A helical minibinder against a Flavobacterium antitoxin-like protein

A tryptophan on a short helix is the landmark of this site, with a phenylalanine, a glycine-aspartate turn and a pair of glutamates nearby. The target is an antitoxin Xre/MbcA/ParS-like toxin-binding domain-containing protein from Flavobacterium, possibly just one domain of it, and the binder has 71 residues. All structures here are models, so every effect on binding is a prediction and not a measurement.

Target sequence: MEERLEDSGLEVHEPAAVYNYMQTRLPDFNFMERLYNLVSLTEDTLAYWLSITPKTIRTYRKNRDLKLKANTKEQIVMLLLLYKHGEELFGDVKTFESWLAAPNISLGGVAPQQFLNTVNGIRLIDNKLTALAFGENA

Starting binder: DEFRRKQGQLRAIMAKQRVLRKAVLENKAKYRAAKKANSPEAEGILQKINELKRQQDGYAPKFFAIYGSMQ

On the binder's first helix, M14 rests against target L89 and F90, R18 hydrogen-bonds to the backbone of target L89, Q17 meets the target's G91-D92 turn, and R21 forms a salt bridge with target E87. The second helix lays F63, F64 and Y67 along the surface around target W99, and pairs D57 with target K94. Each mutant is made from the best design so far and compared with it. All substitutions are in the binder.

M70G is predicted to weaken binding greatly. M70, at the end of the second helix, only grazes target I105, yet the glycine mutant has no reliable placement on the target. So faint a contact hardly explains the result, and glycine may also fray the helix just before Q71, which hydrogen-bonds to the backbone of target I105.

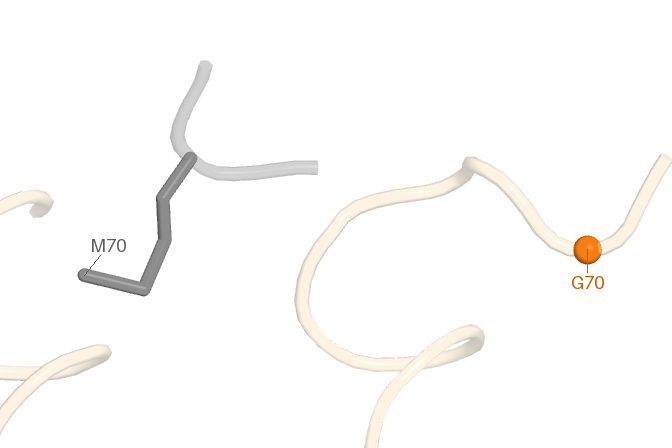
M70G, with no target residue near enough to draw; close-ups show the old side chain in gray, the new one in orange and target residues in blue. Only one of the repeated predictions is pictured each time, with dashes for its possible hydrogen bonds; the text counts only contacts that most of the models share.

The double mutant Q17A with E26K comes out far behind in the prediction. Q17 lies against target G91 and D92 and hydrogen-bonds to D92 and T95, while E26, farther along the first helix, has no lasting contact. The mutant finds no dependable pose. Alanine cannot make those side-chain hydrogen bonds, although the charge reversal at position 26 may also contribute.

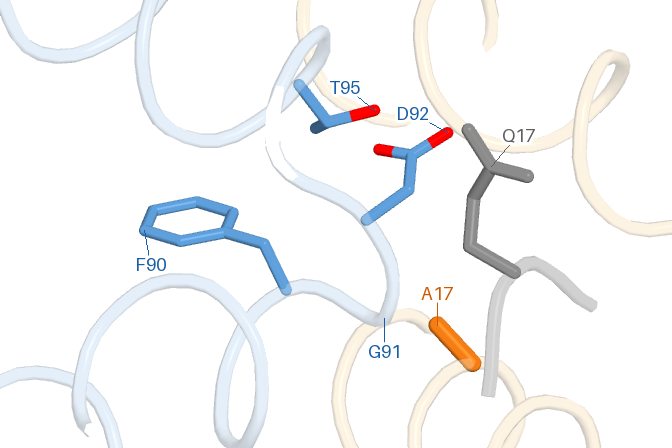
Q17A beside target F90, G91, D92 and T95.

Q17A combined with D1N is also far inferior by the score. D1 sits at the binder's N-terminus and makes no stable contact, and again the model cannot place the binder with confidence. The substitution shared with the previous mutant makes the lost amide at position 17 the likelier cause.

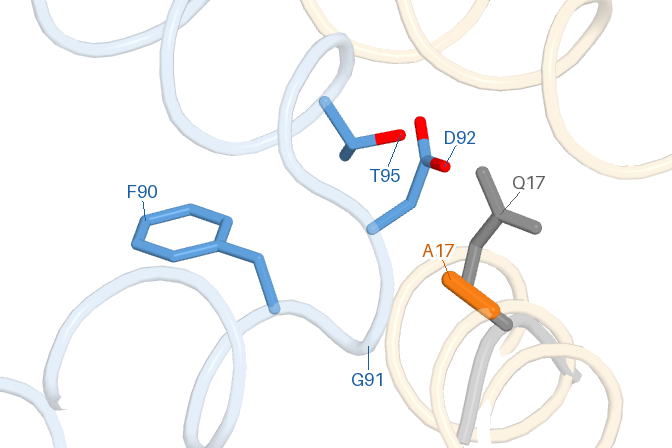
Q17A, overlaid on the earlier pose, with target F90, G91, D92 and T95.

With Q17N, the modelled interface improves. Asparagine keeps the amide on a side chain one carbon shorter. It still touches target G91 and hydrogen-bonds to D92 and T95, though it no longer packs against D92, and binder Q71 gains contact with target N104. The shorter amide may fit more neatly against the turn. This mutant becomes the best design so far.

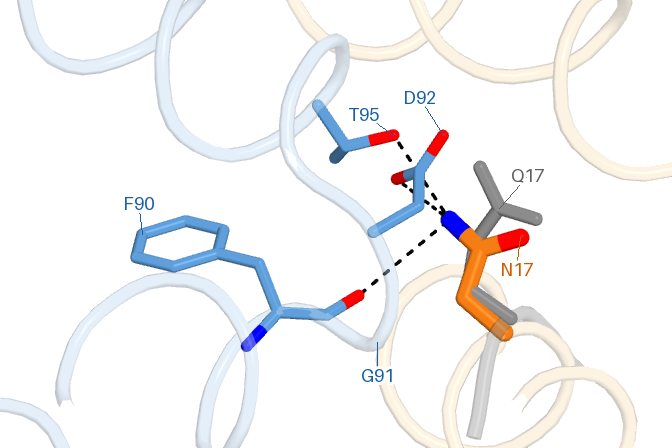
Q17N among target F90, G91, D92 and T95.

D1N on its own leaves predicted binding about the same. Neither aspartate nor asparagine engages the target from this terminal position, so the charge seems to matter little. The substitution is not kept here.

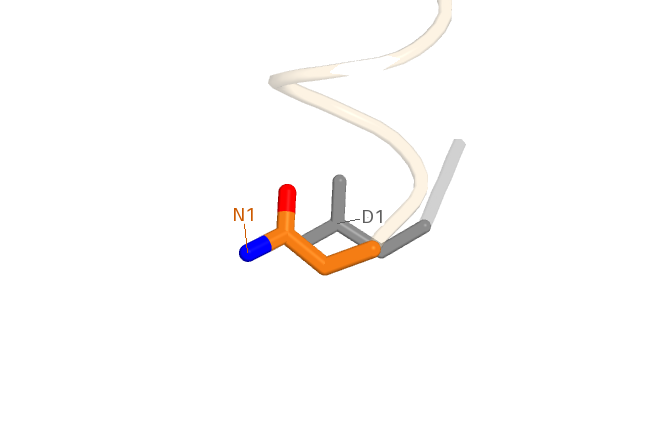
D1N, with no target residue within drawing range.

D1N together with A23P comes out ahead in the prediction. Neither position holds a contact before or after, but binder N17 now packs against target F90, and binder D57 is no longer close to the like charge of target D92. Since D1N alone makes little difference, the proline is the probable source of the gain. Proline usually disrupts helices, and here it may bend the first helix into a better fit. Both substitutions are carried forward.

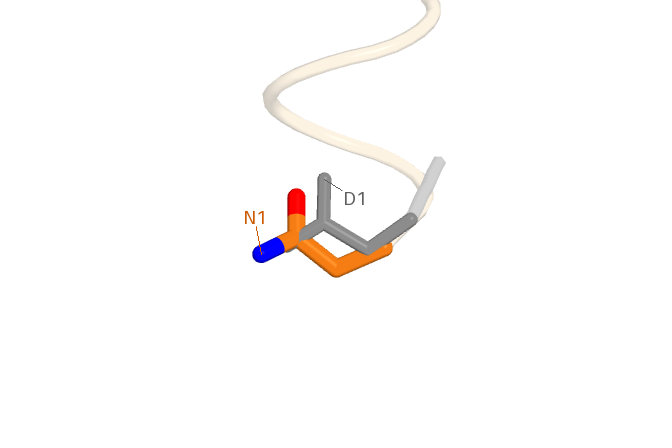
The D1N substitution of the D1N and A23P mutant, with no target residue close enough to show.

R21L with M70I is predicted to diminish binding sharply. In the best design so far, R21 lies against target E87, E88 and G91. Leucine keeps E87 and G91 but loses E88, and it puts an uncharged, greasy group beside an acidic patch. Isoleucine at position 70 gives up the faint touch on target I105. Binder A60 gains contact with target T95, which evidently does not compensate, and the loss cannot be assigned to either substitution alone.

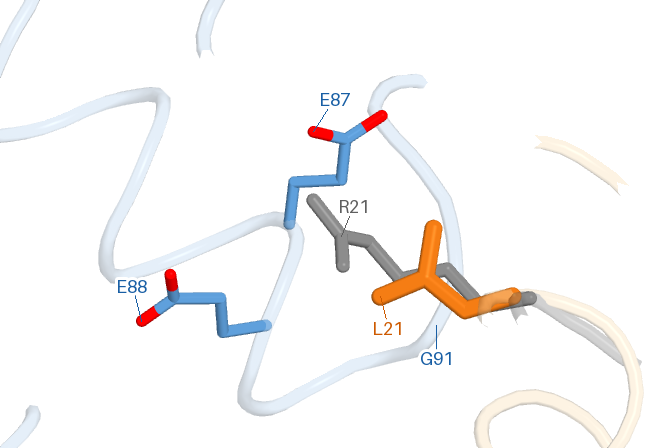
R21L next to target E87, E88 and G91.

The modelled interface deteriorates badly with N17A. At this stage N17 packs against target F90 and G91 and hydrogen-bonds to the F90 backbone, D92 and T95. With alanine, no convincing complex emerges. This single substitution supports what the Q17A pairs suggest: the turn seems to need a hydrogen-bonding partner, and smallness alone is not enough.

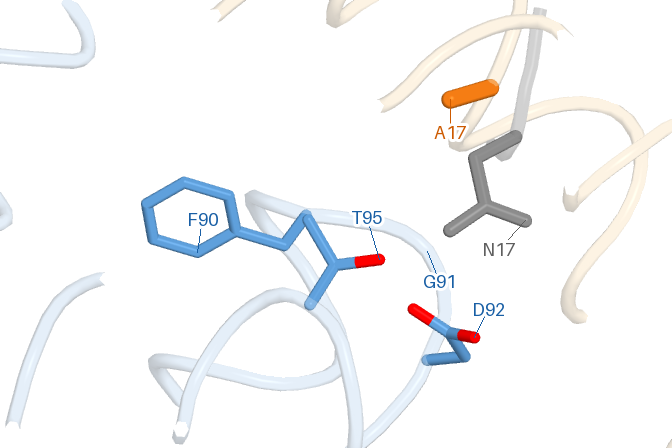
N17A with target F90, G91, D92 and T95.

R21K falls far behind in the prediction. The arginine's contacts with target E87, E88 and G91 give way to an uncertain pose, even though lysine keeps the positive charge. The reach and the flat, hydrogen-bonding guanidinium group of arginine may matter as much as its charge.

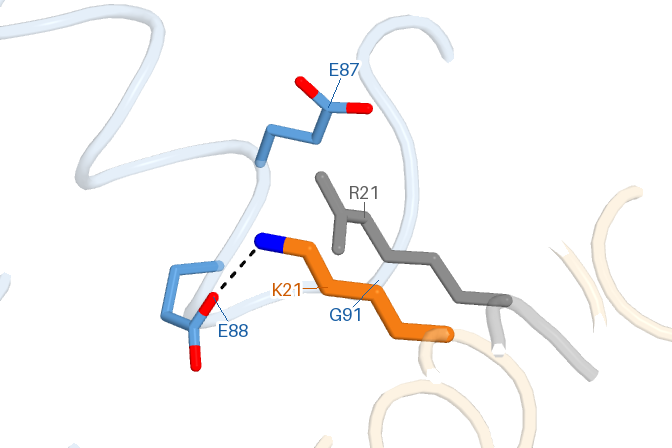
R21K facing target E87, E88 and G91.

P61A is predicted to boost binding substantially. Position 61 lies in the second helix and has no steady contact as either residue. Alanine restores the backbone NH that proline lacks, which plausibly regularizes the helix and lets the binder settle differently. Binder R11 now reaches target A133, F134 and G135, while N17 loses its hydrogen bond to target T95, and A60 loses its contact with target K94 and its backbone hydrogen bond to S98. This mutant is the new best design so far.

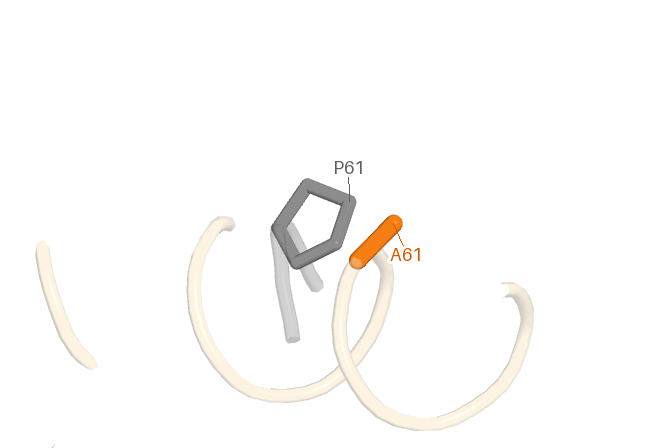
P61A, with the old binder overlaid on the new pose and no target residue near enough to draw.

F64Y is markedly inferior by the score. F64, on the second helix, covers target T95, S98 and W99, whereas tyrosine keeps only S98. Binder Y67 gains a hydrogen bond to the backbone of target A138, but R11 loses target A133 and F134, and M14 loses A133. The added hydroxyl may be hard to accommodate, shifting the whole binder.

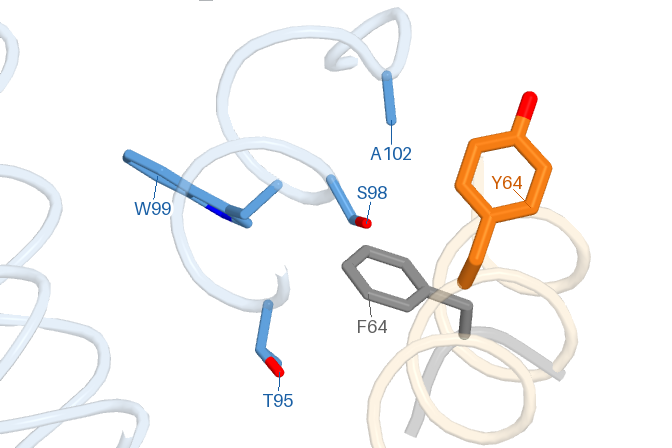
F64Y near target T95, S98, W99 and A102.

With F64L, predicted binding also weakens greatly. Leucine only brushes target S98 and leaves T95 and W99, and the same R11 and M14 contacts disappear. New interactions of binder N17 with target T95, D57 with K94 and Y67 with A102 do not make up for this. Taken with the tyrosine mutant, the result suggests that this spot suits a plain aromatic ring.

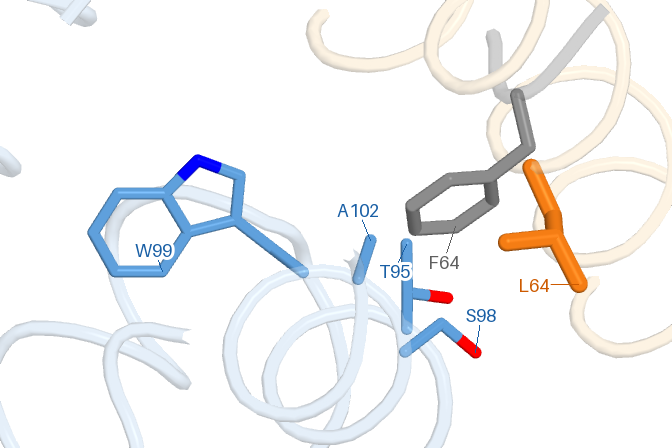
F64L near target T95, S98, W99 and A102.

R21Y makes the modelled interface much worse. In the current pose R21 forms a salt bridge with target E87 as well as packing against E87, E88 and G91. Tyrosine offers bulk and a hydroxyl but no positive charge, and the mutant has no well-defined docking position. Neither it nor lysine appears able to stand in for arginine.

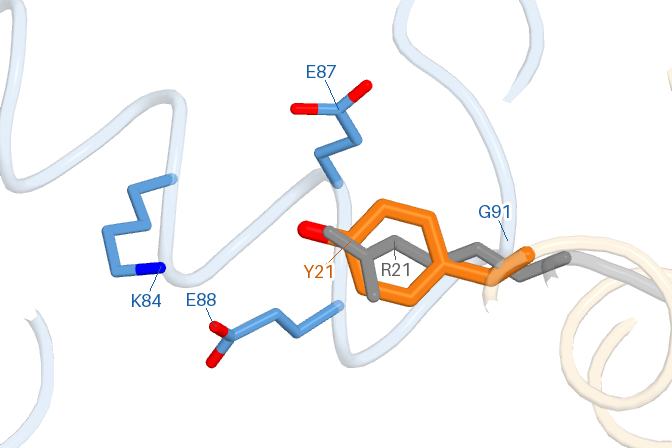
R21Y with target K84, E87, E88 and G91.

N17F with Y67Q is predicted to weaken binding severely. Phenylalanine replaces the amide that hydrogen-bonds to the target's F90 backbone and D92. Glutamine replaces the tyrosine that rests on target W99 and hydrogen-bonds to W99 and N104. No trustworthy pose remains, and since both helices are altered, either substitution or both could be responsible.

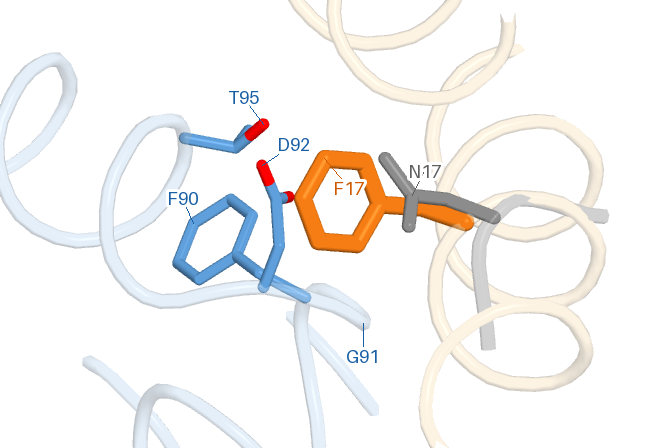
The N17F substitution of the N17F and Y67Q mutant, overlaid on the earlier pose, with target F90, G91, D92 and T95.

F63V comes out behind in the prediction. F63, on the second helix, packs against target F90 and L132. Valine keeps F90, loses L132 and touches T95, S98 and W99. The first helix also rearranges its contacts: binder F3 meets target I105, and L10 and R11 meet L132, while R11 loses A133 and F134 and M14 loses A133. The smaller side chain probably fills this hydrophobic patch less well, despite the new neighbours.

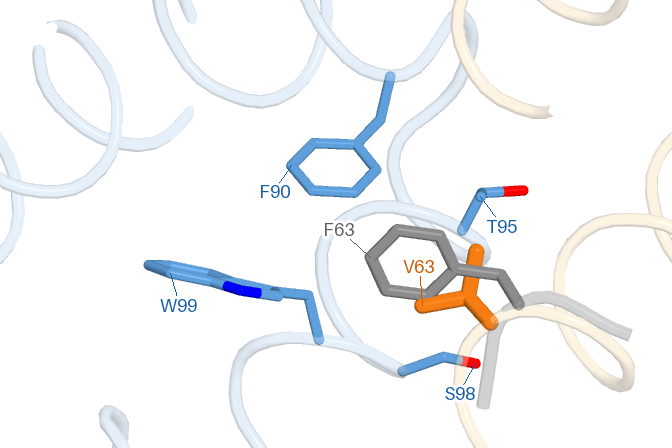
F63V, with the old binder overlaid on the new pose, among target F90, T95, S98 and W99.

F63Y is predicted to diminish binding by a wide margin. The packing against target F90 and L132 is replaced by a pose the model cannot settle on. A hydroxyl at the ring's tip would plausibly crowd these nonpolar residues or be buried without a partner.

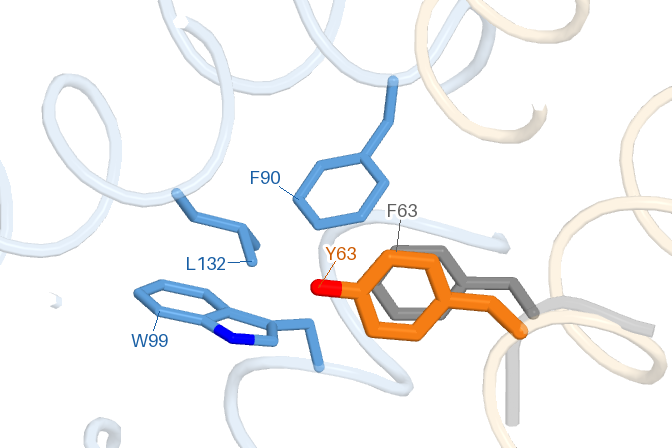
F63Y, overlaid on the earlier pose, with target F90, W99 and L132.

The best design overall carries D1N, Q17N, A23P and P61A. It is far superior to the start by the score, and its interface is predicted with confidence.

Final binder: NEFRRKQGQLRAIMAKNRVLRKPVLENKAKYRAAKKANSPEAEGILQKINELKRQQDGYAAKFFAIYGSMQ

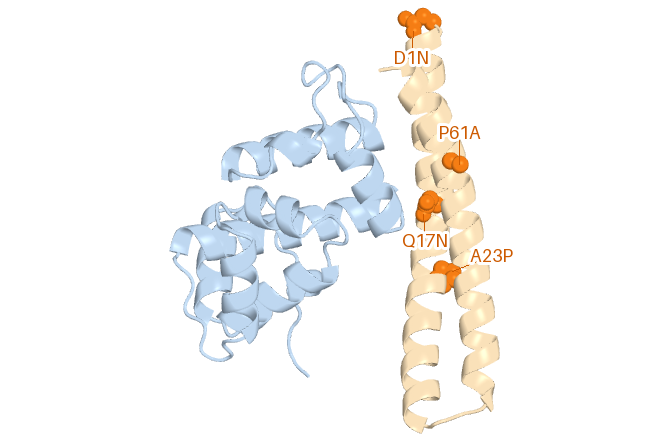
The final complex, with the target in pale blue, the binder in pale orange and side chains that differ from the start as orange spheres.

For this target, the predictions favor an amide at binder position 17, preferably asparagine, to hydrogen-bond with the F90-D92 turn, and arginine at 21 against target E87 and E88. They favor phenylalanine at both 63 and 64, the first against target F90 and L132 and the second over T95, S98 and W99. Binder R11, M14, R18, Q56, D57, A60, Y67 and Q71 complete the modelled interface, though none is tested alone.

Positions without direct contacts also count: the models prefer alanine to proline at 61, yet appear to benefit from proline at 23. The predictions argue against alanine at 17, lysine or tyrosine at 21, a hydroxyl or a smaller aliphatic side chain at 63 or 64, and glycine at 70.